Designing a minibinder against an actinomycete Rrf2 regulator

The target is an Rrf2 family transcriptional regulator from Actinomycetes, possibly just one domain of the protein.

Target sequence: MDTRFSVAVHALVLVSQAEEPDGPITSARIATSTGVNASYVRKVMAGLGQAGIVGSHPGSAGYHMLMDPRDVTLLAVHDAACGHPVHAIDMHRTPNDACVVGRHIEPVLTPMFAEAEDALRRALASRTLADCITAMRARLSPAERAELNHGGTR

Starting binder, 65 residues: MTAEELLALSDEEFRRVMAEMGIEELERYLELMAKYGGKRAMGRYVIIQIALTRLLRERRERQER

Backbone model:
């Protein structure tokens, strides 16, 4: 639901795939690629940094990976970037407790909603940043793959 | 180690301690950070989650060989 999550994954693909001659990936570079402003990018990257997924150097060094993409689940990226657990389902507040349904609906639905959100968390935990990178590269033409390896960034 | 003790560590100390933990200990600390809550605990939760993911992947790879 939160666009911070998708921007975070997008940024991490850029950071992880930057080749050494092209130089570091800056917040300006990420902003250009993602289509969101640099201030928003810096907020997202701050969350990833607090979790130790990326690092930056003082000045204009940009970002670099601190963790192996095979170990960074999409759930970890979501939690770092958004700063809260996955939440998809809200409960209405104050049902009418003069009604027998209104008195009892919340304890009935709460465990069912928790189960659904747990399934979403398990799905995100089953995929890694490495899976995203592999899927991305599988879609590229040979020319696009060379572009990514050679001159995508610097 | 308590949640408060884990949160009191510097980021570098925390990573060092986590690197020495086994799967069962990491699972326990994961639950502690989840229950404690707040921004710092969430950051620590993510670090533990990634460490656990790495150990599980490494175990799986050893068993496949």
């Amino acid at each position: 639901m939160d666009t911070r999550f998708s921007v975070a994954v997008h940024a991490l693909v850029l950071v992880s795939q930057a080749e050494e001659p092209d130089g570091p990936i800056t917040s300006a570079r990420i902003a250009t690629s993602t289509g969101v402003n640099a201030s928003y990018v810096r907020k997202v990257m701050a969350g990833l940094g607090q979790a130790g997924i990326v690092g930056s150097h003082p000045g204009s060094a940009g970002y670099h990976m601190l963790m192996d993409p095979r170990d960074v689940t999409l759930l970890a990226v979501h939690d770092a970037a958004c700063g809260h657990p996955v939440h998809a389902i809200d409960m209405h507040r104050t049902p009418n407790d003069a009604c027998v349904v209104g008195r009892h609906i919340e304890p009935v639905l709460t465990p069912m909603f928790a189960e659904a959100e747990d399934a979403l968390r398990r799905a995100l935990a089953s995929r890694t940043l490495a899976d995203c990178i592999t899927a991305m590269r599988a879609r590229l033409s040979p020319a696009e793959r060379a572009e990514l390896n050679h001159g995508g960034t610097r | 180690m308590t949640a408060e003790e884990l949160l009191a560590l510097s980021d570098e100390e925390f990573r060092r301690v986590m690197a020495e933990m086994g799967i069962e200990e990491l699972e326990r600390y994961l639950e502690l950070m989840a229950k404690y809550g707040g921004k710092r605990a969430m950051g620590r939760y993510v670090i533990i989650q990634i460490a656990l993911t790495r150990l599980l992947r490494e175990r799986r790879e050893r068993q496949e060989r």

The site combines helical target residues (Q50, A51, R70, D71, L75, A76, D79, A80) with loop residues (G52, I53, M67, D68, T73, G83, H84, P85). The starting binder meets it with its fourth helix. All structures and binding effects here come from computational prediction, with nothing measured. Each variant is compared with the parent, the best design so far, and mutations are always in the binder.

The first variant is Y45D, at a tyrosine that only grazes target D79. It is predicted to be deleterious. The new aspartate puts negative charge beside D79, and binder Q49 loses its hydrogen bonds to target T73 and A76. Repulsion probably unsettles this stretch of helix.

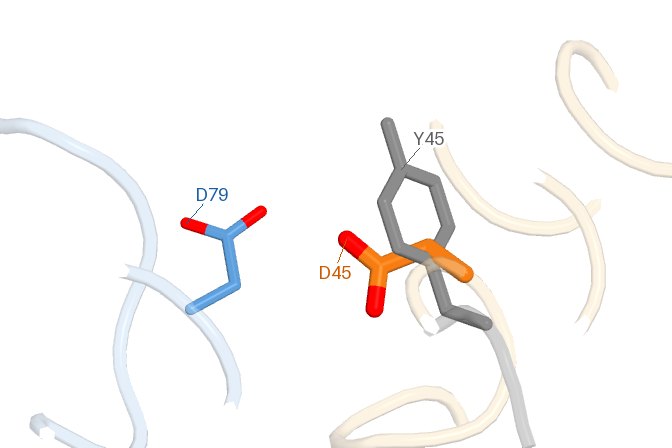
Y45D beside target D79, with the old side chain gray, the new one orange and target residues blue. In every panel, a dashed line is a polar contact in that particular model; the discussion ignores those that don't recur across predictions.

Next comes G43H+V46P+R57K. G43 skims target A51, V46 rests on target A51, A76, D79 and A80, and R57 forms a salt bridge with target D71. The variant scores far below the parent, with no reliable pose. A helix-breaking proline is the obvious suspect, though it is not tested alone.

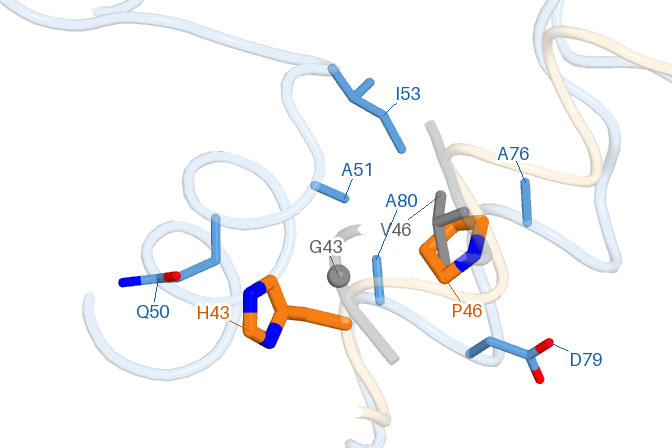
V46P and G43H with target Q50, A51, I53, A76, D79 and A80.

G43A changes only that glycine near target A51. The predicted effect is positive, and this becomes the parent. The alanine packs against target Q50, so it plausibly fills a small gap while also stabilizing the helix.

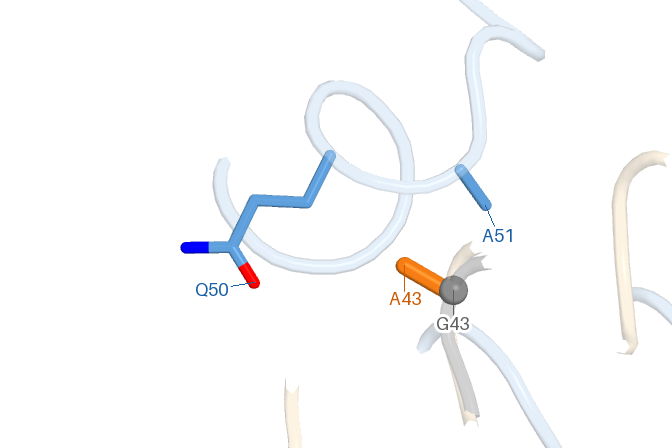
G43A with target Q50 and A51.

I50R replaces an isoleucine nestled against target I53, M67, D71 and A76. The calculation strongly disfavors it and cannot place the binder with confidence. Despite the nearby aspartate, this patch is mostly nonpolar and probably cannot accommodate a long, charged side chain.

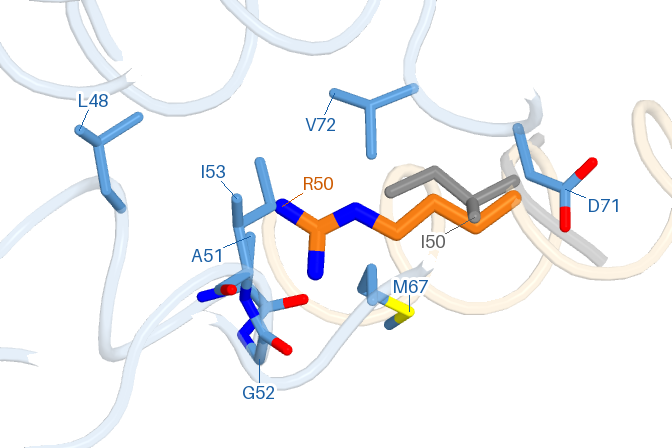
I50R laid onto the parent's pose, with target residues including I53, M67 and D71.

M42N+A43G+I50V alters the methionine lying on target D79, G83, H84 and P85, the alanine on target Q50, and the same isoleucine. Predicted affinity is much lower. N42 hydrogen bonds to the target's D79 backbone, but G43 hardly reaches Q50, and V50 keeps M67 and D71 while losing I53 and A76. Thinner packing may explain the drop, although the mutations are not separated here.

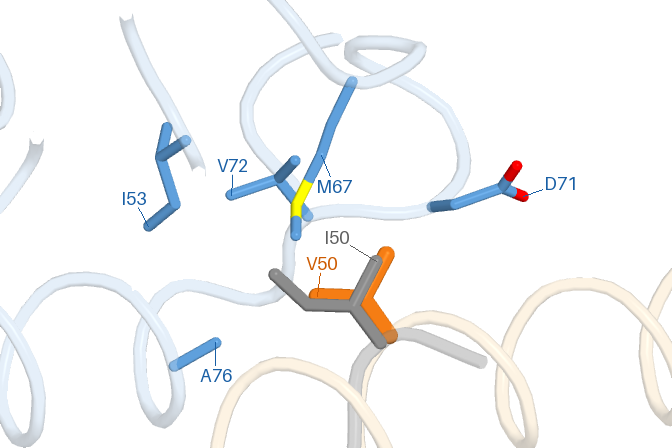
I50V with target I53, M67, D71, V72 and A76.

Q49Y swaps out a glutamine that packs on target L75 and A76 and hydrogen bonds to T73 and the A76 backbone. It scores far below the parent and yields no dependable complex. A rigid ring likely fits poorly here and cannot reproduce the amide's bonds.

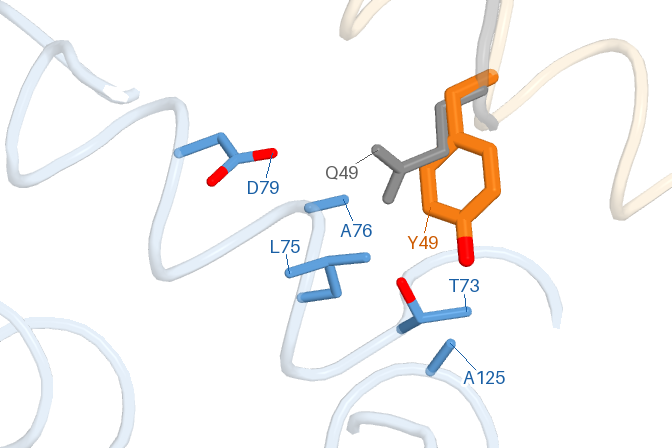
Q49Y with target T73, L75, A76, D79 and A125.

Q49L puts leucine in place of the same hydrogen-bonding glutamine. This is predicted to be deleterious. Leucine still packs on target L75 and A76 but makes no hydrogen bonds, which suggests that the polar tip contributes something beyond filling space.

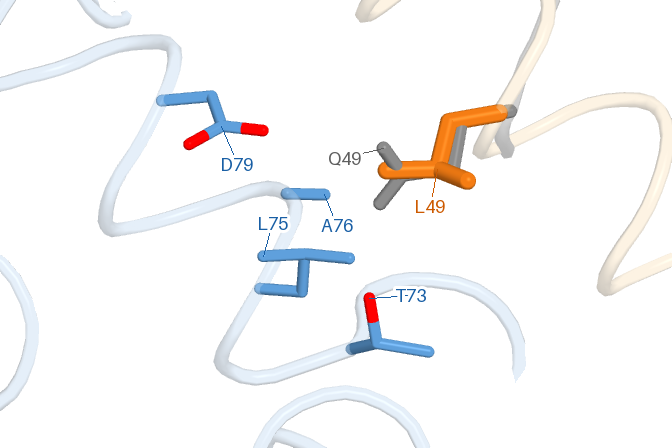
Q49L with target T73, L75, A76 and D79.

R54F replaces an arginine leaning on target D71. The predicted effect is strongly negative. The phenylalanine finds no lasting contact, and the interface shifts: binder Y45 gains target D79 and P85, but binder M42, Q49 and I50 lose packing on target D79, A76 and I53, respectively. Positive charge near D71 may help hold the helix in place.

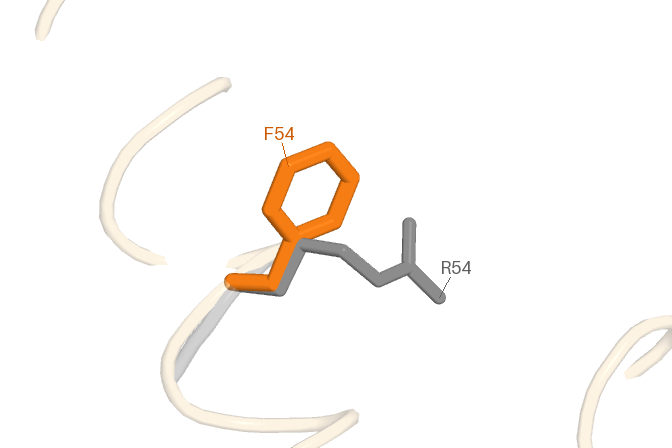
R54F, with the old binder laid onto the new pose and no target residue close enough to draw.

Q49W returns to the glutamine over target T73, L75 and A76. It is heavily disfavored by the calculation, and no trustworthy pose emerges. As with tyrosine, the ring is probably too bulky for this spot.

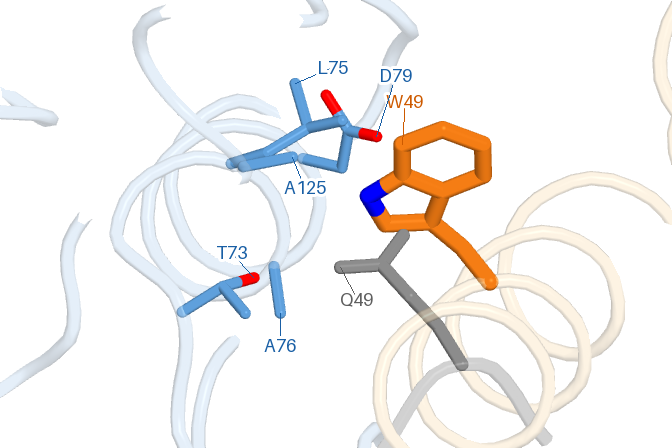
Q49W with target T73, L75, A76, D79 and A125.

I47M changes a residue that packs on target A51. Predicted affinity is higher, so the mutation joins G43A in the parent. Methionine touches the same A51, so the contacts do not explain the gain. Its flexible, unbranched chain may simply settle better.

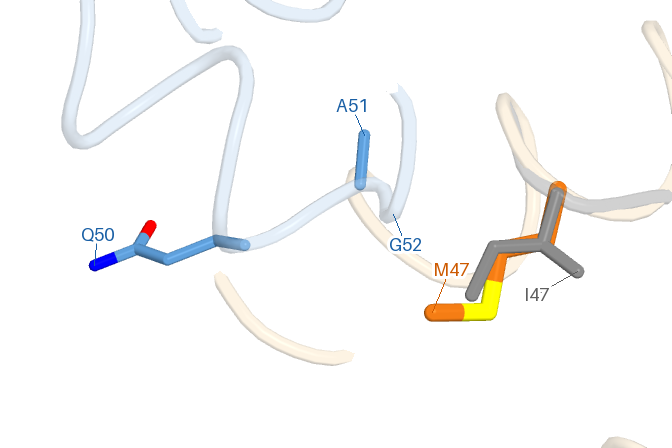
I47M with target Q50, A51 and G52.

V46N+I50S+R57D changes the valine and isoleucine on either side of target A76, plus the arginine paired with target D71. The variant scores far below the parent, and its placement is uncertain. Each change could hurt, since polar groups replace nonpolar packing and an acid replaces the partner of D71.

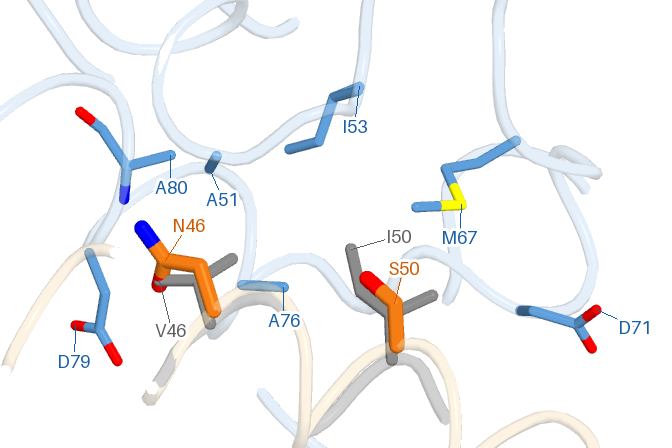
V46N and I50S laid onto the parent's pose, with target residues including A51, I53, M67 and A76.

In R15I+Q49A+E61F, R15 has no regular target contact, Q49 by now hydrogen bonds to target D79 as well as T73, and E61 forms a salt bridge with target R70. The combination is predicted to be strongly deleterious. None of the new residues holds onto the target. Losing the polar interactions of Q49 and E61 is a likely cause, though their shares are unknown.

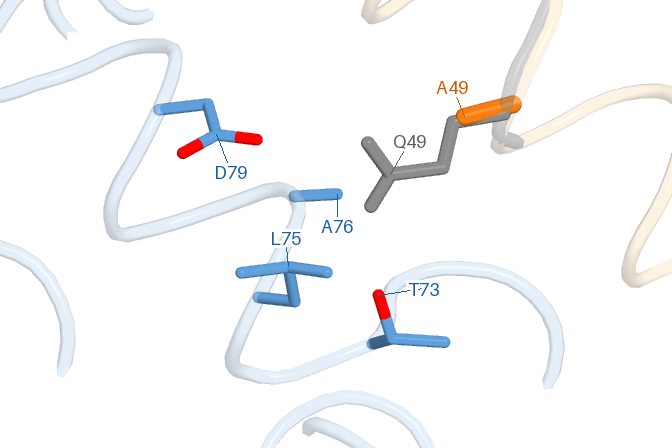
Q49A with target T73, L75, A76 and D79.

A34M lengthens a third-helix residue that has no persistent contact with the target. It is predicted to be neutral and is not kept. The methionine reaches target P85, but this peripheral contact apparently adds little.

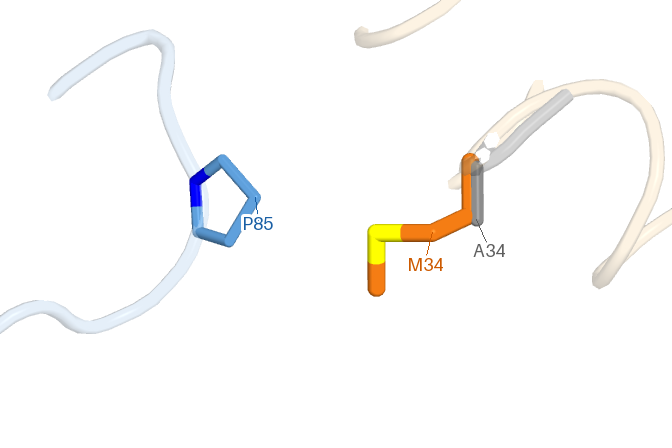
A34M with target P85.

E20A+L30V+M42N changes two residues that stay clear of the target, along with the methionine on target D79, G83, H84 and P85. It scores above the parent, and all three mutations carry forward. N42 hydrogen bonds to the target's D79 backbone and still packs on G83 and H84. Binder Y45 now hydrogen bonds to target D79 and packs on it and P85, while binder Q49 loses its bond to the target's A76 backbone.

The polar network around D79 is a plausible reason, but E20A and L30V could also act through the binder's fold. M42N appeared in the earlier, disfavored M42N+A43G+I50V too, which hints that its partners were the problem there.

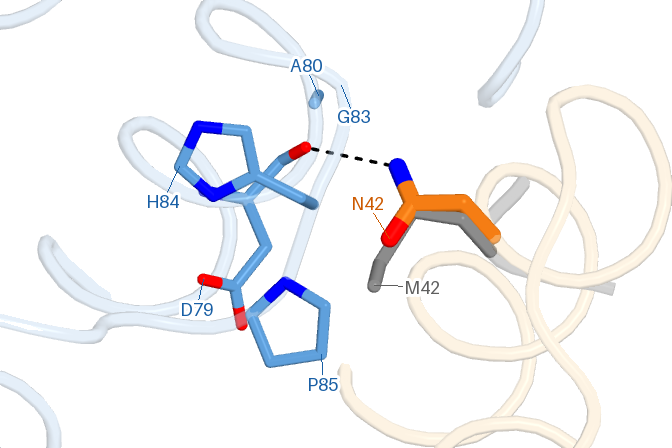
M42N with target D79, A80, G83, H84 and P85.

R40K exchanges basic residues at a position with no stable target contact. Predicted affinity is about the same, and the parent stays. The lysine also makes no lasting contact. The distant salt bridge between binder E61 and target R70 disappears, suggesting that it is dispensable.

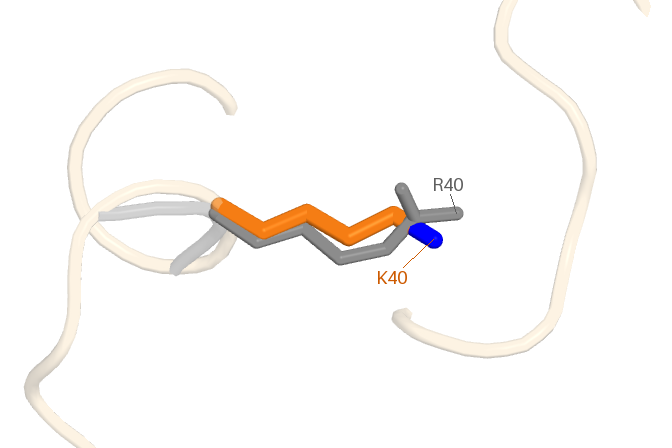
R40K, with no target residue close enough to draw.

V46Q+Q49A+R54S changes the valine on target A51, A76 and A80, the glutamine bonded to target D79, and the arginine on target D71. The predicted effect is large and negative, with no convincing pose. The helix probably loses too much packing and polar anchoring at once, and no single mutation can be blamed.

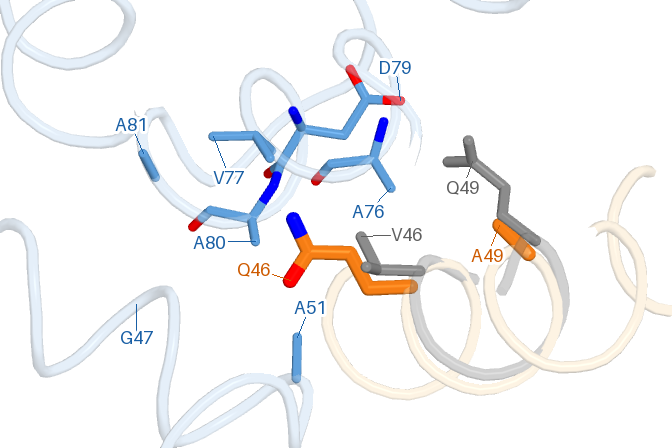
V46Q and Q49A laid onto the parent's pose, with target residues including A51, A76, D79 and A80.

A43R replaces the alanine against target Q50. It scores far below the parent. Arginine still touches Q50, but binder M47 loses target A51 and binder Y45 loses target P85. The long side chain seems to push the helix out of position.

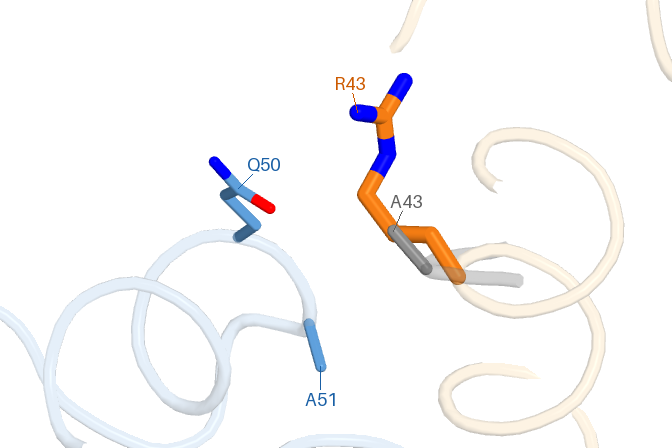
A43R with target Q50 and A51.

K39T shortens a lysine that packs on target Q50. The predicted effect is neutral, and the mutation is not kept. Threonine only brushes Q50 and binder N42 loses target H84, so these edge contacts appear to matter little.

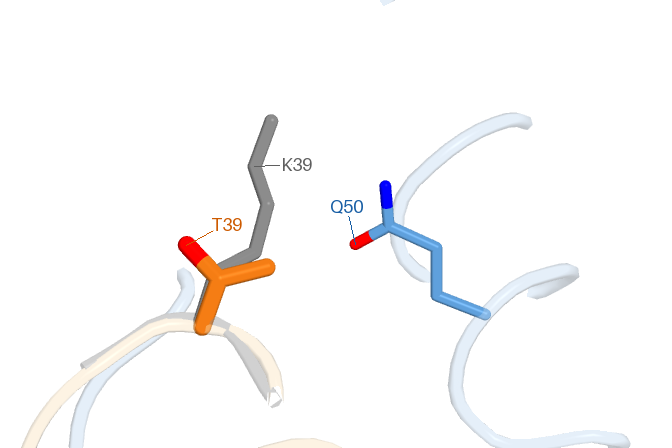
K39T with target Q50.

The best design overall is E20A+L30V+M42N+G43A+I47M. It scores far above the starting binder, and its interface is predicted with confidence.

Final sequence: MTAEELLALSDEEFRRVMAAMGIEELERYVELMAKYGGKRANARYVMIQIALTRLLRERRERQER

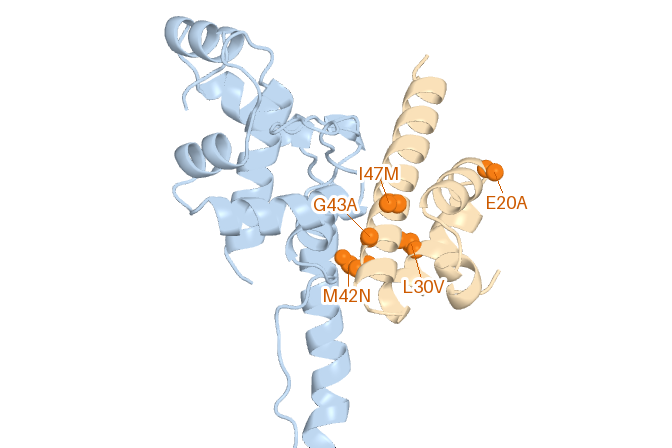
The final complex, with the target pale blue, the binder pale orange and side chains that differ from the start as orange spheres.

For this target, the predictions favor a helix with a nonpolar center and polar anchors around it. The center is binder V46 on target A51, A76 and A80, and binder I50 on target I53, M67 and A76, although V46 is only tested in combinations. Beside them, position 43 prefers alanine against target Q50, and position 47 prefers methionine to isoleucine against target A51.

Target D79 is best met by neutral hydrogen-bonding side chains: binder Y45, Q49 and, in the context tested, N42. Glutamine at 49 scores above every replacement tried. Near target D71, the favored designs keep binder T53, R54 and R57, with the most direct evidence for R54. Binder positions 34, 39 and 40 tolerate the changes tried.

The predictions argue against an acid at binder position 45, rings at 49, phenylalanine at 54, and arginine at 43 or 50. With less certainty, they also disfavor proline or polar residues at 46 and smaller side chains at 50.